Notebook: a two-helix minibinder against a tail assembly protein

The target is a tail assembly protein; the sequence shown may be only one of its domains. Everything here about structure and binding is computed, and nothing has been measured.

Target sequence: MKLNDRLIDSFEFRGKTYPINLSFNRVLDVFDVIKDTFLNEFEKCLICIDILLDRDDLPLELSLELWIYIKEHFIDKERKQKPQLDIKGNPMPTLEKPEEHKKIIDFTADASYIYASFRQAYQINLFKEHDRLHWMEFTTLLDALPDNSIMQRIIAIRQWEDDGKGDKEHRNNMRKLKAKYSLDDGEEEDDGS

Starting binder sequence: MSRRELERAIFDAFLEIVIPLIREANGDPNLEFSEEEESDIQMAVGFMVADFMRENGLDDDDD

In silico complex, binder last:
């Protein structure tokens, strides 16, 4: 992010310019659509194009091509590279999947904590910022939340590790808090890695 | 039937054909696909639908 650069609000694809709305709520809607197990990829593509481009009138081929481009360049910053689309060798088996990354924030489970933290730290009402606060602004402010915010306190609790040192009562309280705020749901349960 | 409704119907039909063919080609009628593999297959079918529509003159609502 550079202060002298505009926040992304359009892109070029094959000689045409497409406006794109990357406000935080629309990006979150796209994440919800992508992980929705009741939608097939045809539906996910068309819904996400409508969310980000406000277009439901594009030809199918263009919609698919744009969705691949948008997902690669704006959505799939999964820290990992994009998958291959070749079904012959089967796509690269999920090279980074399961327990490589411990979740530290969940935008659904932590929504109230994130909202309250933005109110407390910035006097920002996130519900009033729908369609306005850019995803990069939102994530930058989220990362910059002060240590005394509820979201940062929960992050610290999740990252705490019991090393057997210090006050026993404090360690007991931290273990209870870590269990209370845990994002582990058992489906991606640890196998001792 | 709208163009989108036709595209969706063809997508569903093509996907029903493609999955068993991939299983047969791999010699495993119970072959399961990872989430990523399913996504890749469905995207490929989406392009097959788009090609089918164009080659048969069924996509000319915009043309």
């Amino acid at each position: 992010m550079k202060l002298n650069d505009r926040l992304i609000d359009s892109f070029e694809f094959r000689g045409k310019t497409y406006p794109i709305n990357l406000s935080f709520n629309r990006v979150l809607d796209v994440f919800d659509v992508i992980k929705d197990t009741f939608l097939n990829e045809f539906e996910k593509c068309l819904i996400c194009i409508d969310i980000l481009l406000d277009r439901d009138d594009l030809p199918l081929e263009l919609s698919l091509e744009l969705w691949i481009y948008i997902k690669e360049h704006f959505i799939d910053k999964e820290r990992k590279q994009k998958p291959q689309l070749d079904i012959k060798g089967n796509p690269m088996p999920t090279l980074e999947k399961p327990e490589e990354h411990k979740k530290i924030i969940d935008f659904t489970a932590d929504a109230s904590y994130i909202y309250a933290s933005f109110r407390q730290a910035y006097q920002i009402n996130l519900f009033k910022e729908h369609d306005r606060l850019h995803w990069m602004e939102f994530t930058t402010l989220l990362d910059a939340l002060p240590d005394n915010s509820i979201m940062q306190r929960i992050i610290a609790i999740r990252q705490w590790e019991d090393d057997g040192k210090g006050d026993k009562e404090h360690r007991n309280n931290m273990r209870k808090l870590k269990a209370k705020y845990s994002l582990d749901d058992g489906e991606e349960e640890d196998d001792g890695s | 039937m709208s163009r989108r409704e036709l595209e969706r119907a063809i997508f569903d039909a093509f996907l029903e054909i493609v999955i068993p063919l991939i299983r047969e080609a791999n010699g495993d009628p119970n072959l399961e696909f990872s989430e990523e593999e399913e996504s890749d297959i469905q995207m490929a079918v989406g392009f097959m639908v788009a090609d089918f529509m164009r080659e048969n003159g069924l996509d000319d609502d915009d043309d």

The starting design is a 63-residue minibinder that lays two helices against the target. The modelled site mixes greasy residues (target F42, L46, L60, L64, I68) with acidic ones (target E41, E43, E61, E65). From helix 1, binder R4 rests on L46 and hydrogen-bonds to the backbone of L58, E7 lies against F42 and L60, R8 pairs with E43, and F11 covers N40 and F42. From helix 2, S39 and Q42 hydrogen-bond at E41, M43 and F47 fill the surface around L64 and I68, V49 and A50 meet L60, and R54 forms a salt bridge with E61. D51 sits near E61, a pairing of like charges. The binder ends in a loop of five aspartates, D59 to D63.

1. The first variant carries D60P/D61P, two mutations in the C-terminal loop. Neither aspartate holds a steady contact with the target. Predicted binding by the D60P/D61P variant surpasses that of the starting design, so both prolines are carried forward. P60 now rests on target P59, P61 grazes it, and neighboring D59 reaches it too. A likely reason is that uncharged proline suits a nonpolar neighbor better than aspartate does; the two mutations are not separated.

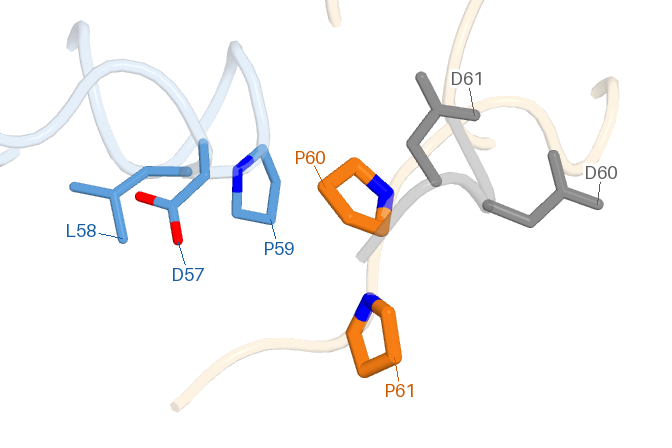
Close-up of D60P/D61P near target D57, L58 and P59, with the old side chains gray, the new ones orange and the target's residues blue. Dashes in these pictures mark polar contacts in a single prediction; a bond that most other predictions lack is treated as absent in the text.

2. The next variant combines M43Q and V49E, both on helix 2. M43 lies against target E41, L64 and I68, and V49 against L60. Carrying M43Q/V49E, the binder is predicted to form a far weaker interaction than the best design so far, which stays in place. The model settles on no trustworthy placement, so new contacts cannot be read. Both mutations put polar or charged groups where greasy ones met leucine and isoleucine, which probably hurts.

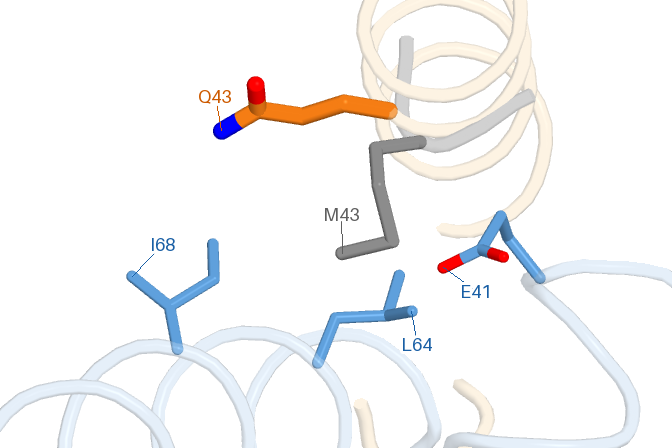
Close-up of M43Q, laid onto the earlier pose, with target E41, L64 and I68.

3. This variant pairs F11M on helix 1 with P60R in the loop. F11 covers target N40 and F42; P60 rests on target P59. Tried F11M/P60R; binding to the target drops sharply, per model, and neither mutation is kept. M11 still meets F42 and adds L60, but loses N40. R60 finds no lasting partner, and D59 lets go of P59. R3 gains a hydrogen bond to the backbone of D57, evidently not enough to compensate. Losing the aromatic ring at 11 may contribute.

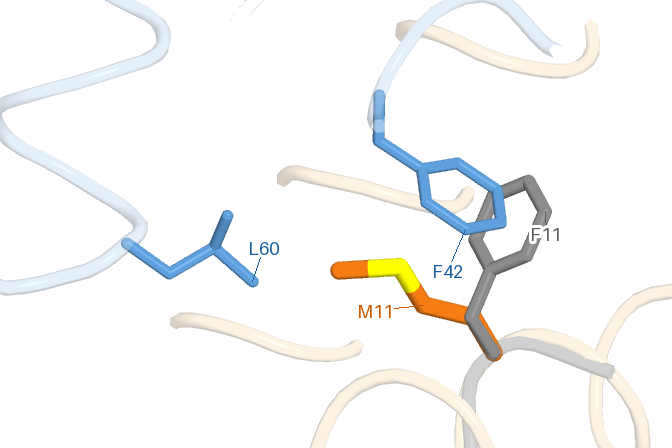
Close-up of F11M beside target F42 and L60, with the old binder laid onto the new pose.

4. F11 changes again, now as F11L, together with P60T. The starting contacts are the same: F11 on target N40 and F42, P60 on target P59. The short version for F11L/P60T: likely much worse binding, and the best design so far is unchanged. L11 keeps F42 only, R8 no longer touches F42, and both T60 and D59 lose P59. Leucine is greasy but not aromatic, so it may cover less of this patch; the loop losses could matter as well.

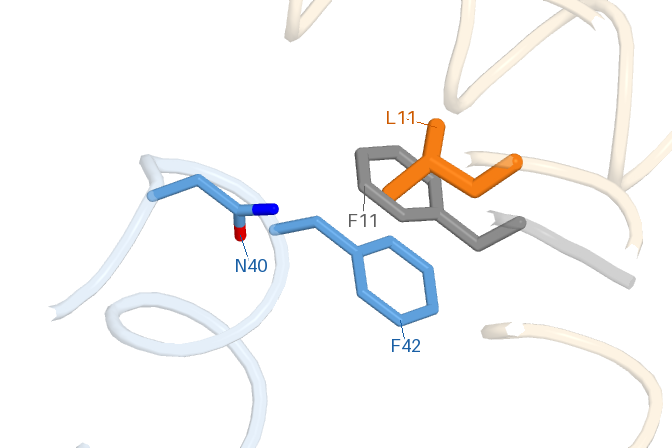
Close-up of F11L with target N40 and F42.

5. The variant R3M/A50L touches both helices. R3 makes only light contact with target D56, D57 and L58, while A50 sits against L60 and E61. Predicted binding by the R3M/A50L variant trails that of the best design so far by a wide margin, and the variant is dropped. No dependable pose emerges. One possible reason is that leucine is too large for the space alanine occupies, but the contacts cannot confirm it, nor clear R3M.

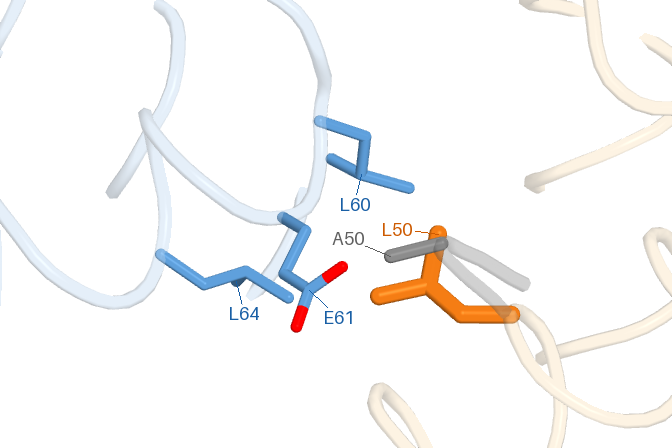
Close-up of A50L with target L60, E61 and L64.

6. Here R3Y joins F11I, both on helix 1. R3 again brushes target D56, D57 and L58, and F11 covers N40 and F42. Carrying R3Y/F11I, the binder is predicted to interact far more weakly than the best design so far, which is retained. The model gives no pose worth interpreting. Isoleucine lacks phenylalanine's ring, a plausible handicap beside F42, though R3Y also removes a positive charge near two aspartates.

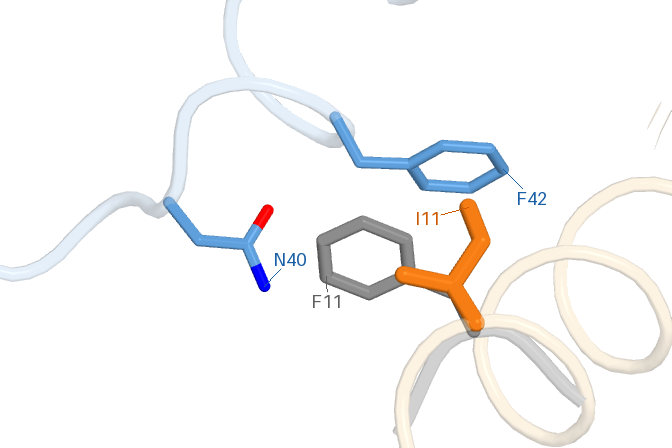
Close-up of F11I, laid onto the earlier pose, with target N40 and F42.

7. This variant alters one phenylalanine on each helix: F11W and F47V. F11 covers target N40 and F42; F47 lies among E61, L64, E65 and I68. Tried F11W/F47V; binding falls heavily, per model, and the best design so far stands. Again the placement is too uncertain to read. Valine is much smaller than phenylalanine and probably leaves part of the L64 and I68 surface uncovered. F11W cannot be judged separately.

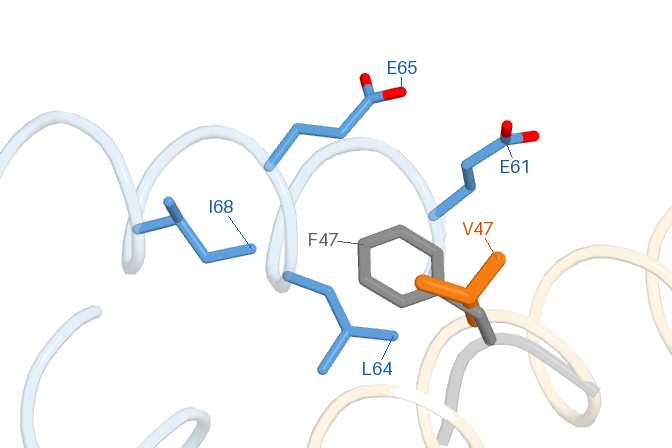
Close-up of F47V, laid onto the earlier pose, with target E61, L64, E65 and I68.

8. S39N and F47Y both fall on helix 2. S39 hydrogen-bonds to target E41 and rests against it, while F47 meets E61, L64, E65 and I68. The short version for S39N/F47Y: likely far worse binding, with nothing carried forward. The whole pose shifts, leaving N39 and Y47 without lasting contacts. R4 loses its hydrogen bond to the backbone of L58, R8 leaves F42, and M43 leaves L64. Tyrosine's added hydroxyl may be unwelcome in a largely greasy spot, but S39N could equally be involved.

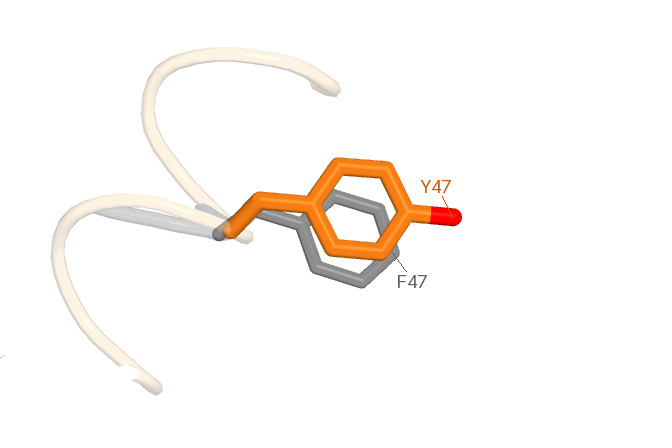
Close-up of F47Y with the old binder laid onto the new pose, where no target residue is close enough to be drawn.

9. The variant M43V/D62Y changes helix 2 and the loop. M43 lies on target E41, L64 and I68; D62 only skims K16, P59 and L62. Predicted binding by the M43V/D62Y variant is far below that of the best design so far, which remains the reference. V43 keeps just a trace of contact with I68. Y62 does settle on P59, but R4 loses its hydrogen bond to L58's backbone and R8 leaves F42. Valine is shorter than methionine, which probably explains the thinner contact at 43.

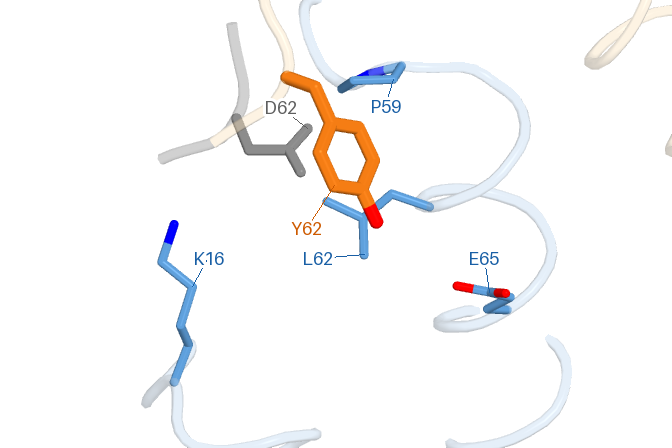
Close-up of D62Y with target K16, P59, L62 and E65.

10. R4Q and E7D are neighbors on helix 1. R4 rests on target L46 and hydrogen-bonds to the backbone of D56 and L58; E7 touches F42 and L60. Carrying R4Q/E7D, the binder is expected to form a much weaker interaction than the best design so far, so neither mutation stays. Q4 holds nothing steadily, and the shorter D7 keeps F42 but not L60. M53 picks up L60 as V49 lets it go, and R8 loses F42. The loss of the long, charged arginine is one plausible cause.

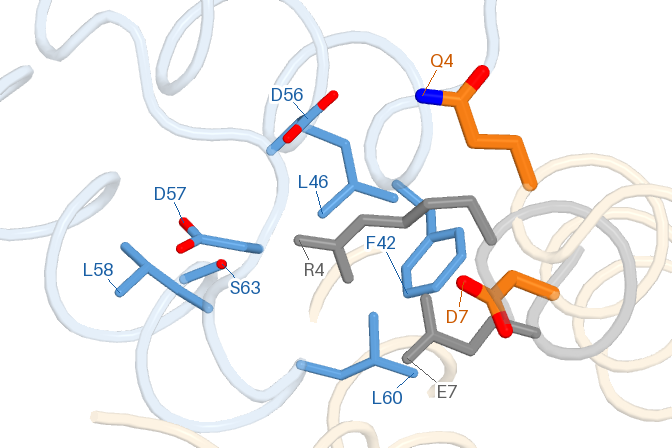
Close-up of R4Q/E7D with target F42, L46, D56, D57, L58, L60 and S63.

11. F11Y comes with D59N in the loop. F11 covers target N40 and F42, and binder D59 rests on target P59. Tried F11Y/D59N; binding drops steeply, per model, and the variant is set aside. Y11 touches the same two residues as F11, while N59 loses P59. The contacts do not explain so large a fall; the extra hydroxyl at 11 or the lost charge at 59 may be involved.

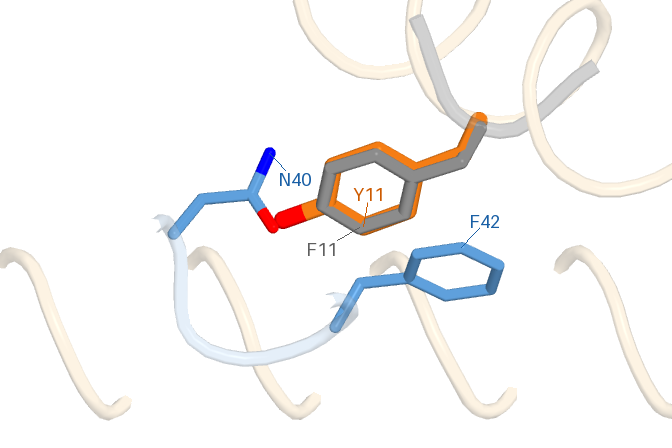
Close-up of F11Y with target N40 and F42.

12. This variant joins E7L on helix 1 to D40A on helix 2. E7 lies against target F42 and L60, and D40 has no steady target contact. The short version for E7L/D40A: likely better binding, and both mutations enter the best design so far. L7 touches the same two residues, A40 still touches none, and R8 gains a hydrogen bond to the backbone of F38. V49 moves from L60 to F42, M53 reaches L60, and R4 loses its bond to L58's backbone. Leucine is a more natural neighbor than glutamate for phenylalanine and leucine, though D40A may also help.

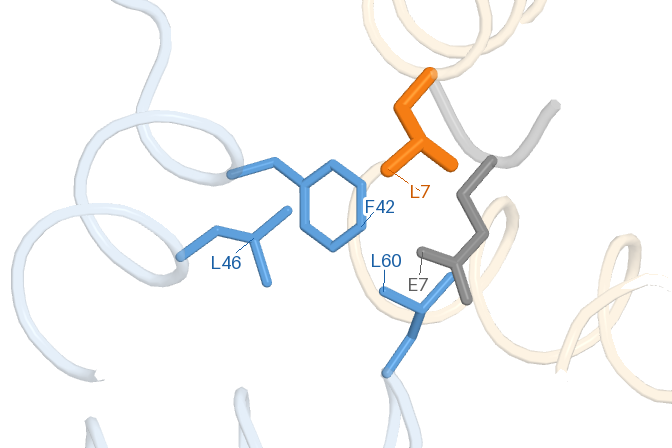
Close-up of E7L with target F42, L46 and L60.

13. P60V and D62N both alter the loop. P60 lightly contacts target P59; D62 now forms a salt bridge with R55 and rests on P59. Predicted binding by the P60V/D62N variant resembles that of the best design so far, which is kept. V60 grazes D57 and P59, and N62 stays on P59 without the salt bridge, since asparagine carries no charge. That bridge may contribute little, unless P60V offsets its loss.

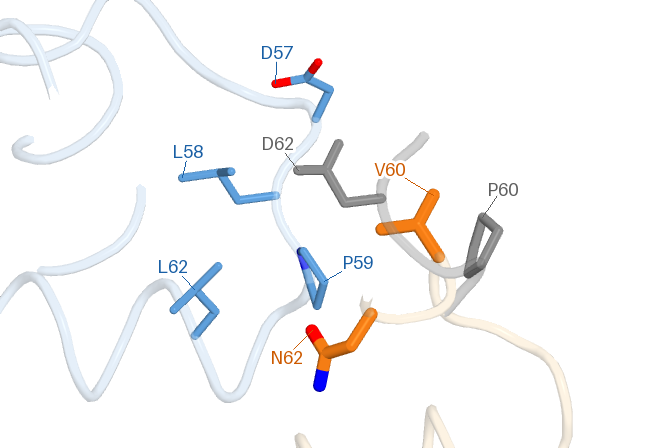
Close-up of P60V/D62N with target D57, L58, P59 and L62, the old binder laid onto the new pose.

14. L7Q returns a polar residue to helix 1, alongside P61D in the loop. L7 lies on target F42 and L60, and P61 just reaches P59. Carrying L7Q/P61D, the binder is predicted to bind far more weakly than the best design so far, which is unchanged. No reliable pose appears. Glutamine is a poorer match than leucine for a greasy pair, a likely but unisolated cause.

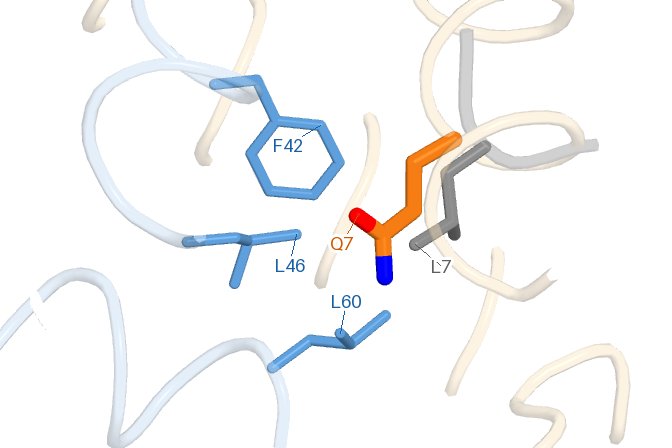
Close-up of L7Q with target F42, L46 and L60.

15. The next variant holds Q42H on helix 2 and D59V in the loop. Q42 touches target N40 and E41 and hydrogen-bonds to E41's backbone. D59 rests on P59 and L60 and hydrogen-bonds to L60's backbone. Tried Q42H/D59V; binding declines severely, per model, and neither mutation is kept. The predicted placement is unreliable. Valine's side chain cannot hydrogen-bond as aspartate's does, which may matter; the effect of Q42H stays open.

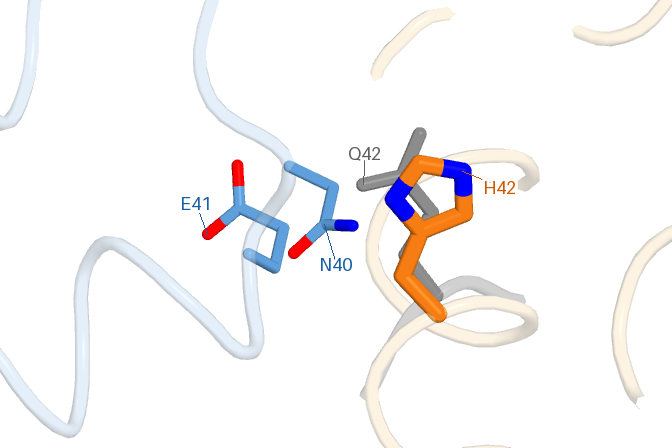
Close-up of Q42H with target N40 and E41.

16. S39D and D59S change helix 2 and the loop. S39 hydrogen-bonds to target E41; D59 holds P59, L60 and L60's backbone. The short version for S39D/D59S: likely worse binding, plainly so, and the best design so far is retained. D39 still touches E41, but now sets negative charge against negative charge, a probable penalty. S59 has no steady contact, and D62 loses both R55 and P59.

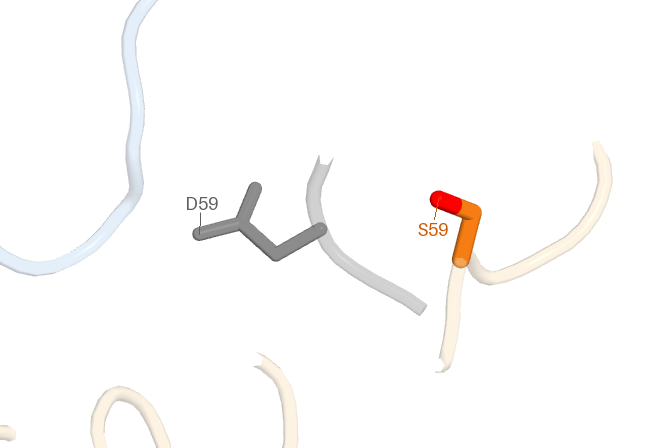
Close-up of D59S with the old binder laid onto the new pose, where no target residue is close enough to be drawn.

The overall best is the starting design plus D60P/D61P and E7L/D40A, with predicted binding far better than at the start.

Final binder sequence: MSRRELLRAIFDAFLEIVIPLIREANGDPNLEFSEEEESAIQMAVGFMVADFMRENGLDPPDD

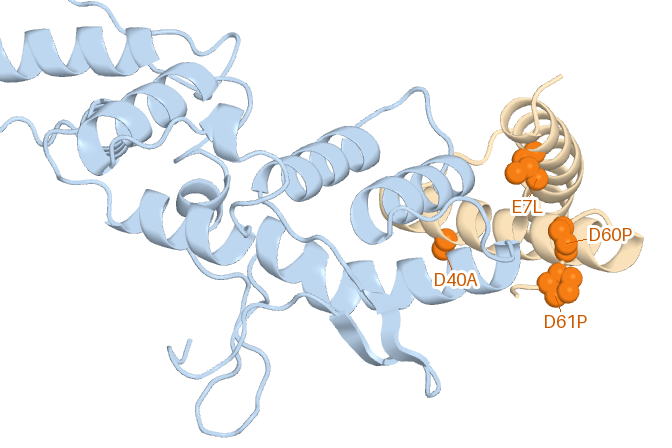
The whole final complex, with the target pale blue, the binder pale orange and the side chains that differ from the start shown as orange spheres.

What the predictions favor is a greasy core framed by well-placed polar groups. On helix 1, position 11 favors phenylalanine against target N40 and F42: methionine, leucine, isoleucine, tryptophan and tyrosine all accompany large losses, though always beside a second mutation. Position 7 favors leucine over glutamate or glutamine against F42 and L60, again without an isolated test. Arginine looks worth keeping at position 4, and R8 suits acidic E43. On helix 2, positions 43 and 47 appear to want methionine and phenylalanine over L64 and I68; smaller or more polar replacements come with heavy losses. A small residue at 50, serine at 39 and glutamine at 42 are the safer choices, and R54 complements E61. In the loop, aspartate at 59 seems valuable, since asparagine, valine and serine all coincide with weaker predicted binding. Position 60 tolerates proline or valine, and position 62 may accept asparagine. Above all, avoid polar groups facing the leucines and F42, and added negative charge beside E41.